Edits to a minibinder against RaiA

The target is ribosome-associated translation inhibitor RaiA, from Pseudomonadota.

Target sequence: MKLPLQVSFHGIDRSEALENLIAKEVEGLHKFDADLISCRVAIESEGRHQNQGRECSVRVALNAPGHEFIMNTKNEDAHAAVRAAFDSLARQVKDNAAKRRGN

Starting binder sequence: DELRRRVIEIFREKIEEYAEEDSPEAAERGLEEALRAARRLFREAGGDRRLLRYAFQVALAFVRQAGFDDPELGRRLRRRAERWYRRMRRLAR

Modelled complex:
Amino acid sequence: MKLPLQVSFHGIDRSEALENLIAKEVEGLHKFDADLISCRVAIESEGRHQNQGRECSVRVALNAPGHEFIMNTKNEDAHAAVRAAFDSLARQVKDNAAKRRGN
Amino acid sequence: DELRRRVIEIFREKIEEYAEEDSPEAAERGLEEALRAARRLFREAGGDRRLLRYAFQVALAFVRQAGFDDPELGRRLRRRAERWYRRMRRLAR
């Protein structure tokens, strides 16, 4: 990323393991588009749950010149939510890069 | 290309500064300073409209990062960046 990656946690403690996973996923996106500007990630866990276990939501905003990619995922496992979000973003970025090249 | 790198470095510096202080006022100050520096670079570059557009896109990325968890701040900063861009486009004629 050209600008610093920013990760925030709300209602859940910071996790070095999760931050490292996110950093790795972001680095992987760079393979599909070298012009990515910034990435912002928020991980939220509701302090109260209905009658079910805690749920984590992951919001990602990824910026490139002229467009923005946004993804939201939810999972009881924050790592799974992160992986799902970035799998979807990778497809979107790859499709956009191919479109820009006229493929 | 070199000029686009200089735009990125301008905004990167301000992100690092405001992230450390972590306040709405710091983000506003950072944007203002970055836009001022970008204007100087734009004039130095002879009014290049492609560079201006790139700088605006980087400014919007800055605004989105700063306003990610603070929608009111994000809206305020966006309006400032958009006003700046409109003024700069007129100077680029």
């Amino acid at each position: 990323m050209k600008l610093p990656l920013q990760v925030s946690f709300h209602g859940i403690d910071r996790s070095e393991a999760l931050e490292n996973l996110i950093a790795k996923e972001v680095e992987g996106l760079h393979k599909f588009d070298a012009d990515l500007i910034s990435c912002r990630v928020a991980i939220e866990s509701e302090g109260r749950h209905q009658n079910q276990g805690r749920e984590c939501s992951v919001r990602v905003a990824l910026n490139a010149p002229g467009h923005e990619f946004i993804m939201n995922t939810k999972n009881e496992d924050a790592h799974a939510a992160v992986r799902a979000a970035f799998d979807s973003l990778a497809r979107q970025v790859k499709d956009n890069a191919a479109k820009r090249r006229g493929n | 290309d070199e000029l686009r790198r200089r735009v990125i470095e301008i905004f990167r510096e301000k992100i690092e500064e405001y992230a450390e202080e972590d306040s709405p006022e710091a983000a506003e100050r950072g944007l203002e300073e970055a836009l001022r520096a970008a204007r100087r670079l734009f004039r130095e570059a002879g009014g290049d409209r492609r560079l201006l557009r790139y700088a605006f896109q980087v400014a919007l990325a800055f605004v989105r990062q700063a306003g990610f968890d603070d929608p009111e701040l994000g809206r305020r900063l966006r309006r400032r960046a958009e006003r700046w861009y409109r003024r700069m486009r007129r100077l680029a004629r």

Structures and binding changes alike are computed rather than measured, and reflect how a structure prediction model judged each variant's interface.

Step 1. F11M left predicted binding about the same. Phe11, in the binder's first helix, had only grazed target Leu3, and methionine made no consistent target contact. Some neighboring contacts shifted, but the side chain itself seemed to contribute little in either form. The starting design remained the incumbent.

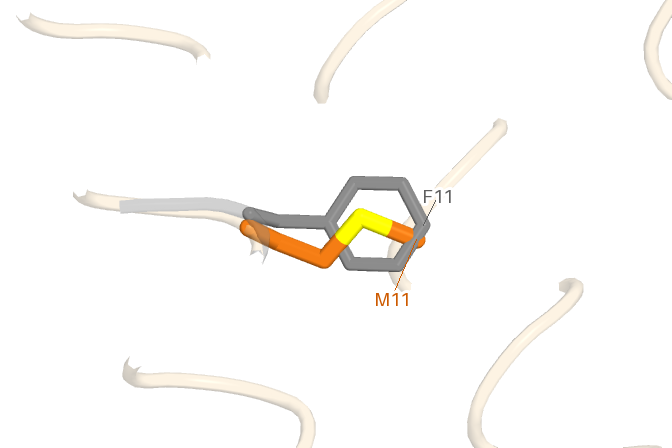
F11M, with no target residue near enough to draw; in the close-ups, old side chains are gray, new ones orange and target residues blue. Dashes in these pictures mark polar contacts in a single prediction; the discussion ignores those that don't recur across predictions.

Step 2. A61E+R64E was disfavored by the calculation and dropped. In the binder's third helix, Ala61 had rested against target Ile37 and Asn63, while Arg64 hydrogen-bonded to Asn63 and formed a salt bridge with target Glu68. The variant could not be placed with confidence. A carboxylate beside hydrophobic Ile37, or another facing Glu68, could have been responsible, but the edits were not separated.

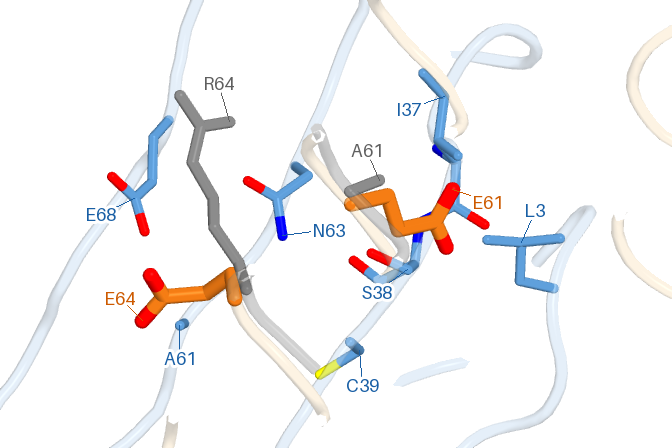
A61E+R64E laid onto the earlier pose, near target Ile37, Asn63 and Glu68.

Step 3. E16L+Y54P was predicted to improve binding greatly and became the incumbent. Glu16, in the first helix, had hardly reached target Pro4, whereas leucine packed against both Met1 and Pro4. In the third helix, Tyr54 had brushed target Lys2 and Pro65, and proline kept no stable contact. Binder Arg4 also gained a salt bridge with target Asp35. Replacing a charge with hydrocarbon plausibly suited the target's nonpolar N-terminal residues, though this pair alone could not establish which edit helped.

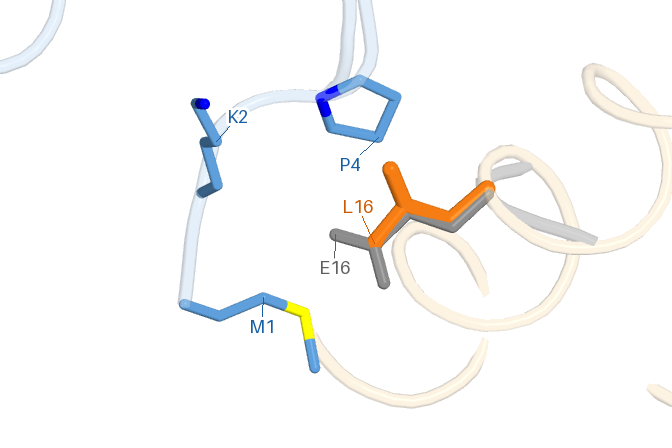
E16L beside target Met1, Lys2 and Pro4, with the old binder laid onto the new pose.

Step 4. L16I was favored by the calculation and carried forward. Isoleucine kept the packing on target Pro4 but gave up Met1, so the contacts did not explain the gain. Its branch point lies closer to the backbone than leucine's, which may have offered a better fit to the proline ring.

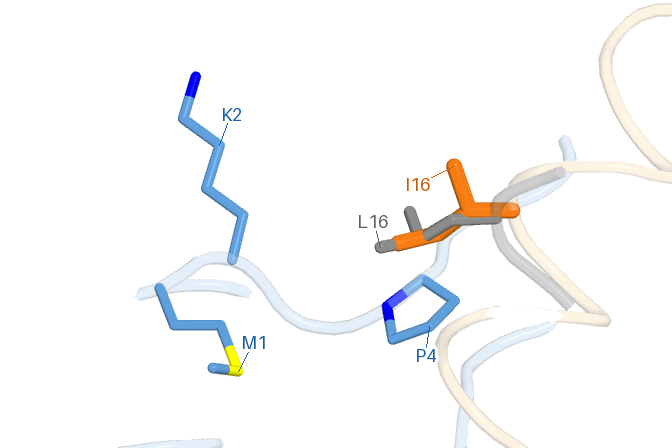
L16I beside target Met1, Lys2 and Pro4.

Step 5. With I16L+Q65F, binding was predicted to be strongly impaired, and the incumbent stayed. Position 16 still touched target Pro4 but returned to the less favored leucine. Gln65, in the third helix, had hydrogen-bonded to target Gln6, Ser38, Asn63 and the backbone of Cys39. Phenylalanine packed over much of that patch and made a backbone hydrogen bond to target Arg40, but its ring could not replace the amide's bonds. Binder Tyr18 also lost target Gln6. Both edits may have contributed.

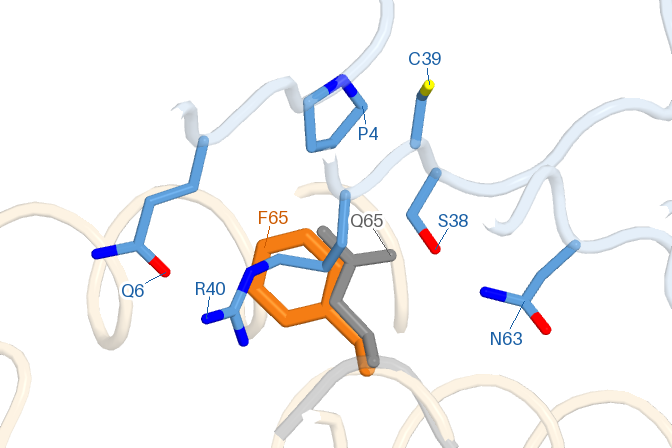
Q65F among target Gln6, Ser38, Cys39, Arg40 and Asn63.

Step 6. P54Y was predicted to improve binding and joined the incumbent. The restored tyrosine packed against target Pro65, where the binder's proline had made no lasting contact, although the salt bridge from binder Arg4 to target Asp35 disappeared. Aromatic rings pack well on proline, and tyrosine also suits a helix better. This reversal suggested that the gain in step 3 had come from position 16.

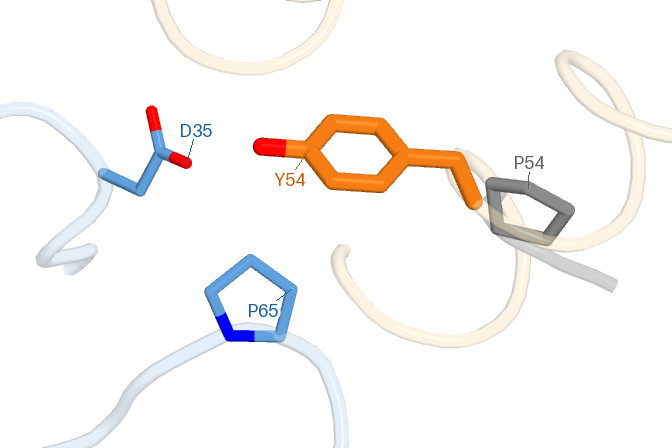
P54Y with target Asp35 and Pro65.

Step 7. The calculation disfavored Q65F on its own, so it was not kept. The ring again lay against target Gln6, Ser38, Cys39 and Arg40, and the glutamine's side-chain hydrogen bonds vanished. Binder Tyr18 again lost target Gln6, and binder Ile8 lost target Ile37. The added packing apparently did not pay for covering polar groups without giving them partners.

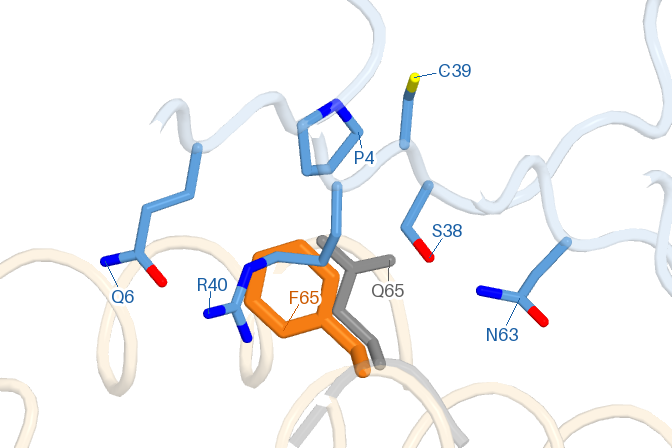
Q65F facing target Gln6, Ser38, Cys39, Arg40 and Asn63.

Step 8. For Y18Q, the prediction was a large impairment of binding, and tyrosine stayed. From the first helix, Tyr18 had both packed against and hydrogen-bonded to target Gln6, which the shorter glutamine scarcely reached. Binder Gln65 also lost its bonds to target Cys39 and Asn63, and binder Arg64 its salt bridge. Polarity alone seemed insufficient here, and the ring's reach and bulk may have supported the neighboring network.

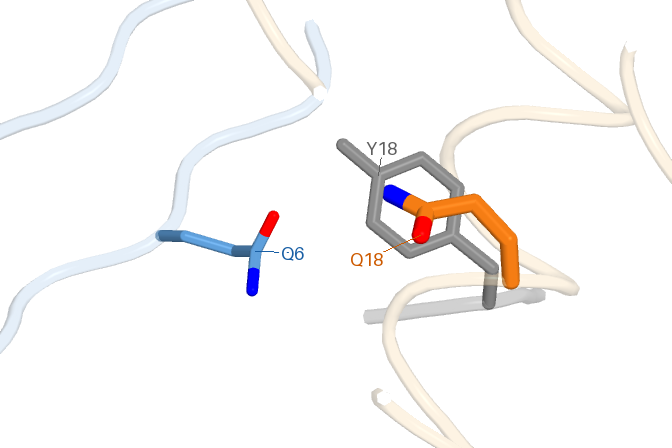
Y18Q beside target Gln6.

Step 9. D22L+D69F was heavily disfavored and set aside. Both binder aspartates sat in loops. Asp22 had only skimmed target Gln6, but Asp69 had formed salt bridges with target Arg40 and Arg59. No reliable pose emerged for the variant. Removing the counter-charge to two arginines was the likelier cause, though neither edit was tried alone.

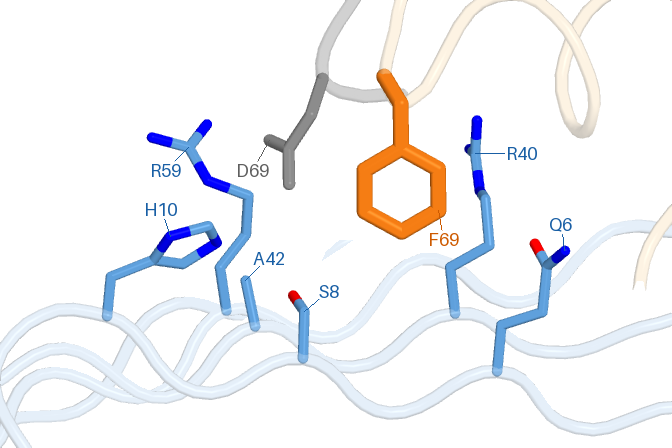
D69F near target His10, Arg40 and Arg59.

Step 10. A61G made no appreciable difference to predicted binding, and the incumbent kept alanine. Its methyl group had packed on target Ile37, while glycine came only marginally into contact with Ile37, Ser38 and Asn63. That small hydrophobic contact appeared dispensable.

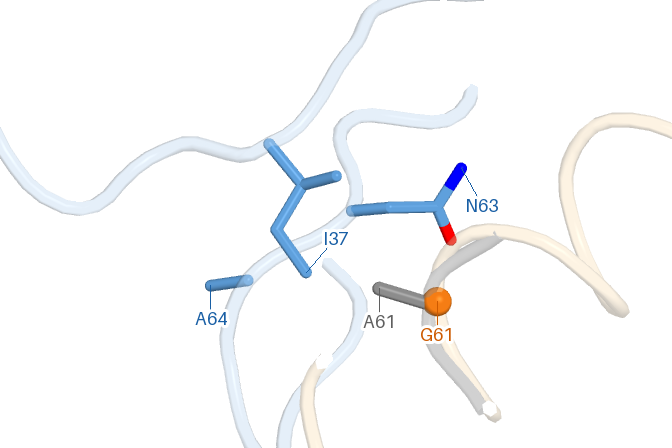
A61G next to target Ile37, Asn63 and Ala64.

Step 11. R64N+Q65F was neither favored nor disfavored, leaving the incumbent in place. Asn64 kept a hydrogen bond to target Asn63 and lay against target Glu68, but lacked the arginine's salt bridge and its bonds to the backbone of target Ala64 and His67. Phe65 traded hydrogen bonds for packing as before. Since Q65F alone had been disfavored, Asn64 seemed to offset its cost, for reasons the contacts left unclear.

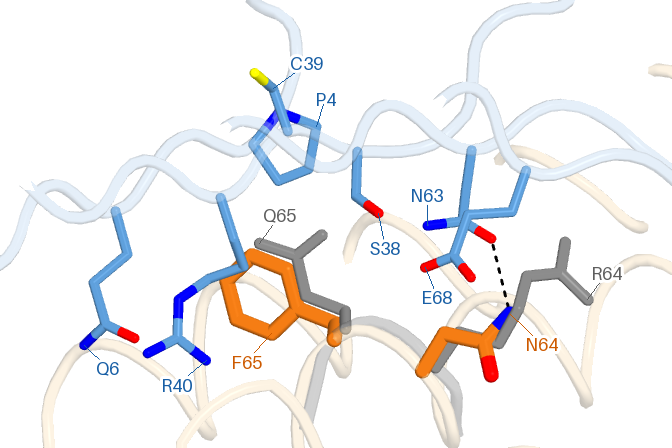
R64N+Q65F with target Gln6, Ser38, Arg40, Asn63 and Glu68.

Step 12. Predicted binding was essentially unchanged by A19G, which was not adopted. Ala19, in the first helix, had packed against target Gln6, and glycine barely met it. Binder Tyr18 lost its hydrogen bond to Gln6 while binder Gln65 gained packing there. Neither the methyl group nor that single bond looked essential.

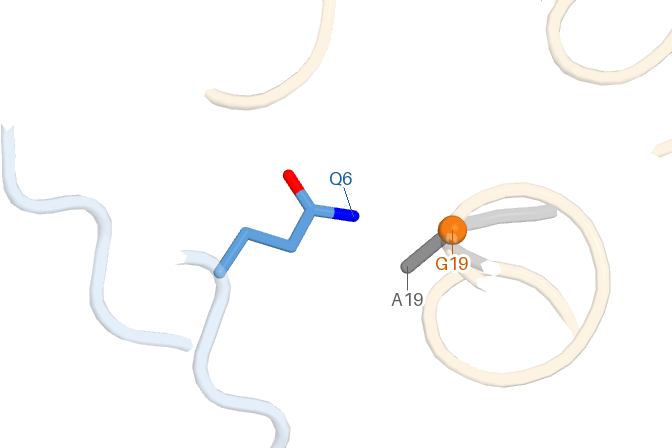
A19G beside target Gln6.

Step 13. Q65V was predicted to impair binding severely, so glutamine stayed. Valine packed against target Arg40 and Asn63 and made a backbone hydrogen bond to Arg40, but the amide's network was gone. So were binder Tyr18's contacts with target Gln6 and binder Arg64's salt bridge. With both a small and a large hydrophobic residue disfavored as single edits, lost hydrogen bonding was a better explanation than size alone.

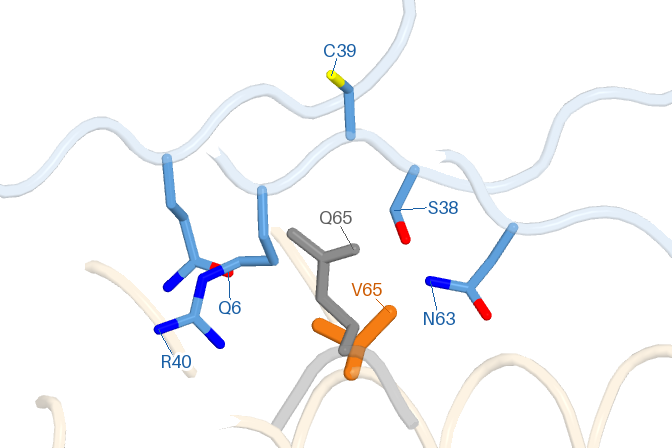
Q65V among target Gln6, Ser38, Cys39, Arg40 and Asn63.

Step 14. The calculation strongly disfavored A19I+R64N, and the pair was discarded. Ile19 packed on target Gln6 as alanine had. Asn64 hydrogen-bonded to target Asn63 and Glu68, without the arginine's salt bridge or bonds to the target backbone. The binder shifted, its Ile8 leaving target Asp35 and Ile37 and its Arg12 leaving target His30. Extra bulk on one helix and shorter reach on the other may have unseated it, but neither edit was isolated.

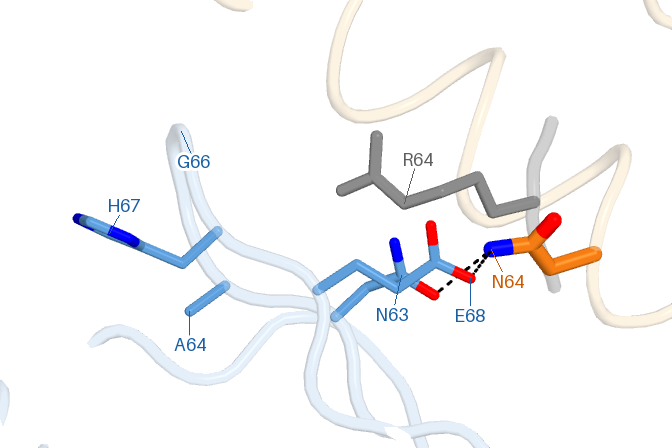
R64N near target Asn63, Ala64, His67 and Glu68.

Step 15. V58Y brought a large predicted impairment of binding and was not retained. Both side chains packed against target Ile37 and Pro65 from the third helix. With tyrosine, however, binder Ile8 lost target Asp35 and Ile37, and binder Arg12 lost target Pro4, despite some new contacts elsewhere. The larger ring probably crowded a space that valine already filled, displacing the first helix.

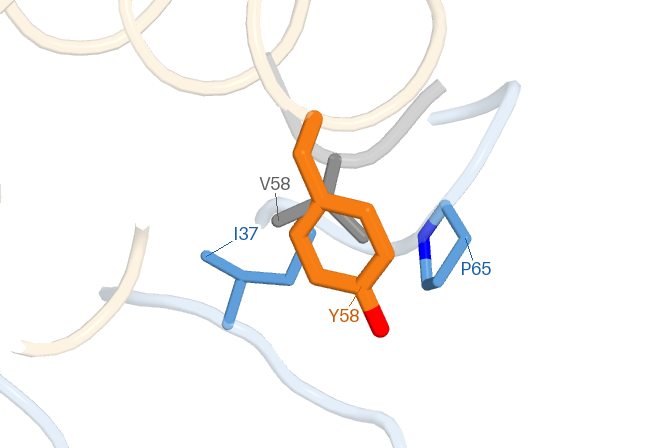
V58Y beside target Ile37 and Pro65.

Step 16. R12E was sharply disfavored by the calculation, and the incumbent stood. Arg12, in the first helix, had packed on target Pro4 and Ile37 and hydrogen-bonded to His30 and the backbone of Ala34 and Leu36. Glutamate kept only Pro4, and binder Ile8 and Ala61 both lost target Ile37. Backbone carbonyls need hydrogen-bond donors, which arginine supplies and a carboxylate cannot, and this likely explained much of the loss.

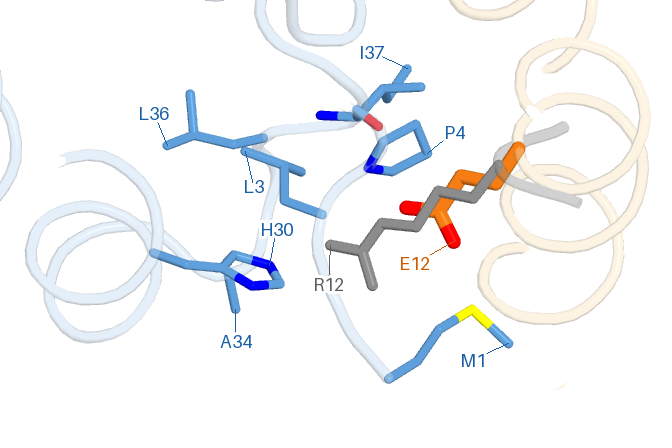
R12E with target Pro4, His30, Ala34, Leu36 and Ile37.

Step 17. A19I+A61G came out about level with the incumbent in predicted binding and did not replace it. Ile19 packed on target Gln6, which binder Tyr18 no longer contacted, and Gly61 gave up the alanine's packing on target Ile37. Isoleucine was thus tolerated in this combination, perhaps because it partly stood in for Tyr18, so the loss in step 14 could not be assigned to it alone.

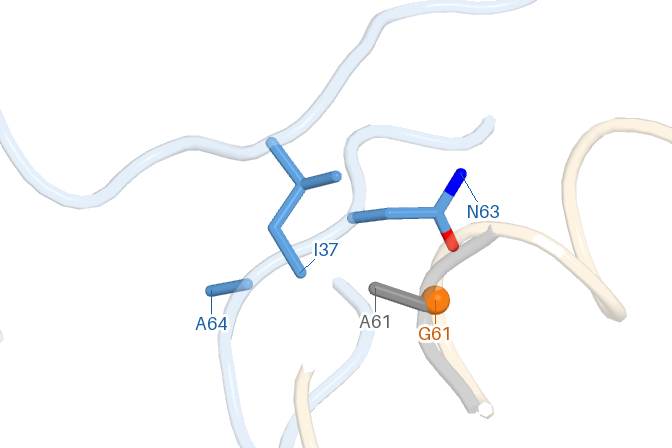
A61G near target Ile37, Asn63 and Ala64.

The best design overall was the incumbent from step 6. It differed from the start only by E16I, had a confidently modelled interface, and was predicted to bind far better.

Final binder sequence: DELRRRVIEIFREKIIEYAEEDSPEAAERGLEEALRAARRLFREAGGDRRLLRYAFQVALAFVRQAGFDDPELGRRLRRRAERWYRRMRRLAR

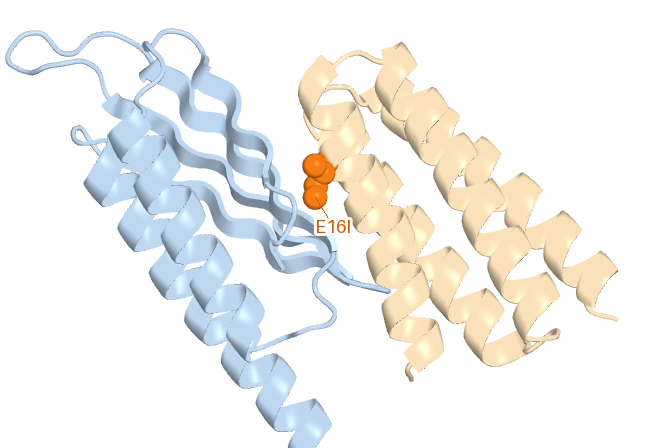
The final complex, with the target pale blue, the binder pale orange and the side chain that differs from the start as orange spheres.

The predictions favor a binder that combines close-fitting hydrophobic packing with well-matched polar groups. For packing, they favor isoleucine at binder position 16 against target Pro4, tyrosine at 54 against target Pro65, and a compact valine at 58 against target Ile37 and Pro65. Binder Ile8, Ile15 and Phe68 also packed on the target but were never edited.

On the polar side, they favor Arg12 as a long donor reaching the target backbone at Ala34 and Leu36, Tyr18 against target Gln6, and the amide of Gln65 among target Gln6, Ser38, Cys39 and Asn63. Binder Asp69 facing target Arg40 and Arg59, and binder Arg64 facing target Glu68, also look worth keeping, though both were changed only in pairs and Asn64 was tolerated alongside Phe65.

Binder positions 11, 19 and 61 allowed some variation without predicted gain. The predictions argue against an acid at 12, a bulky ring at 58, glutamine at 18, a hydrophobic residue introduced alone at 65, and acids at 61 and 64 together.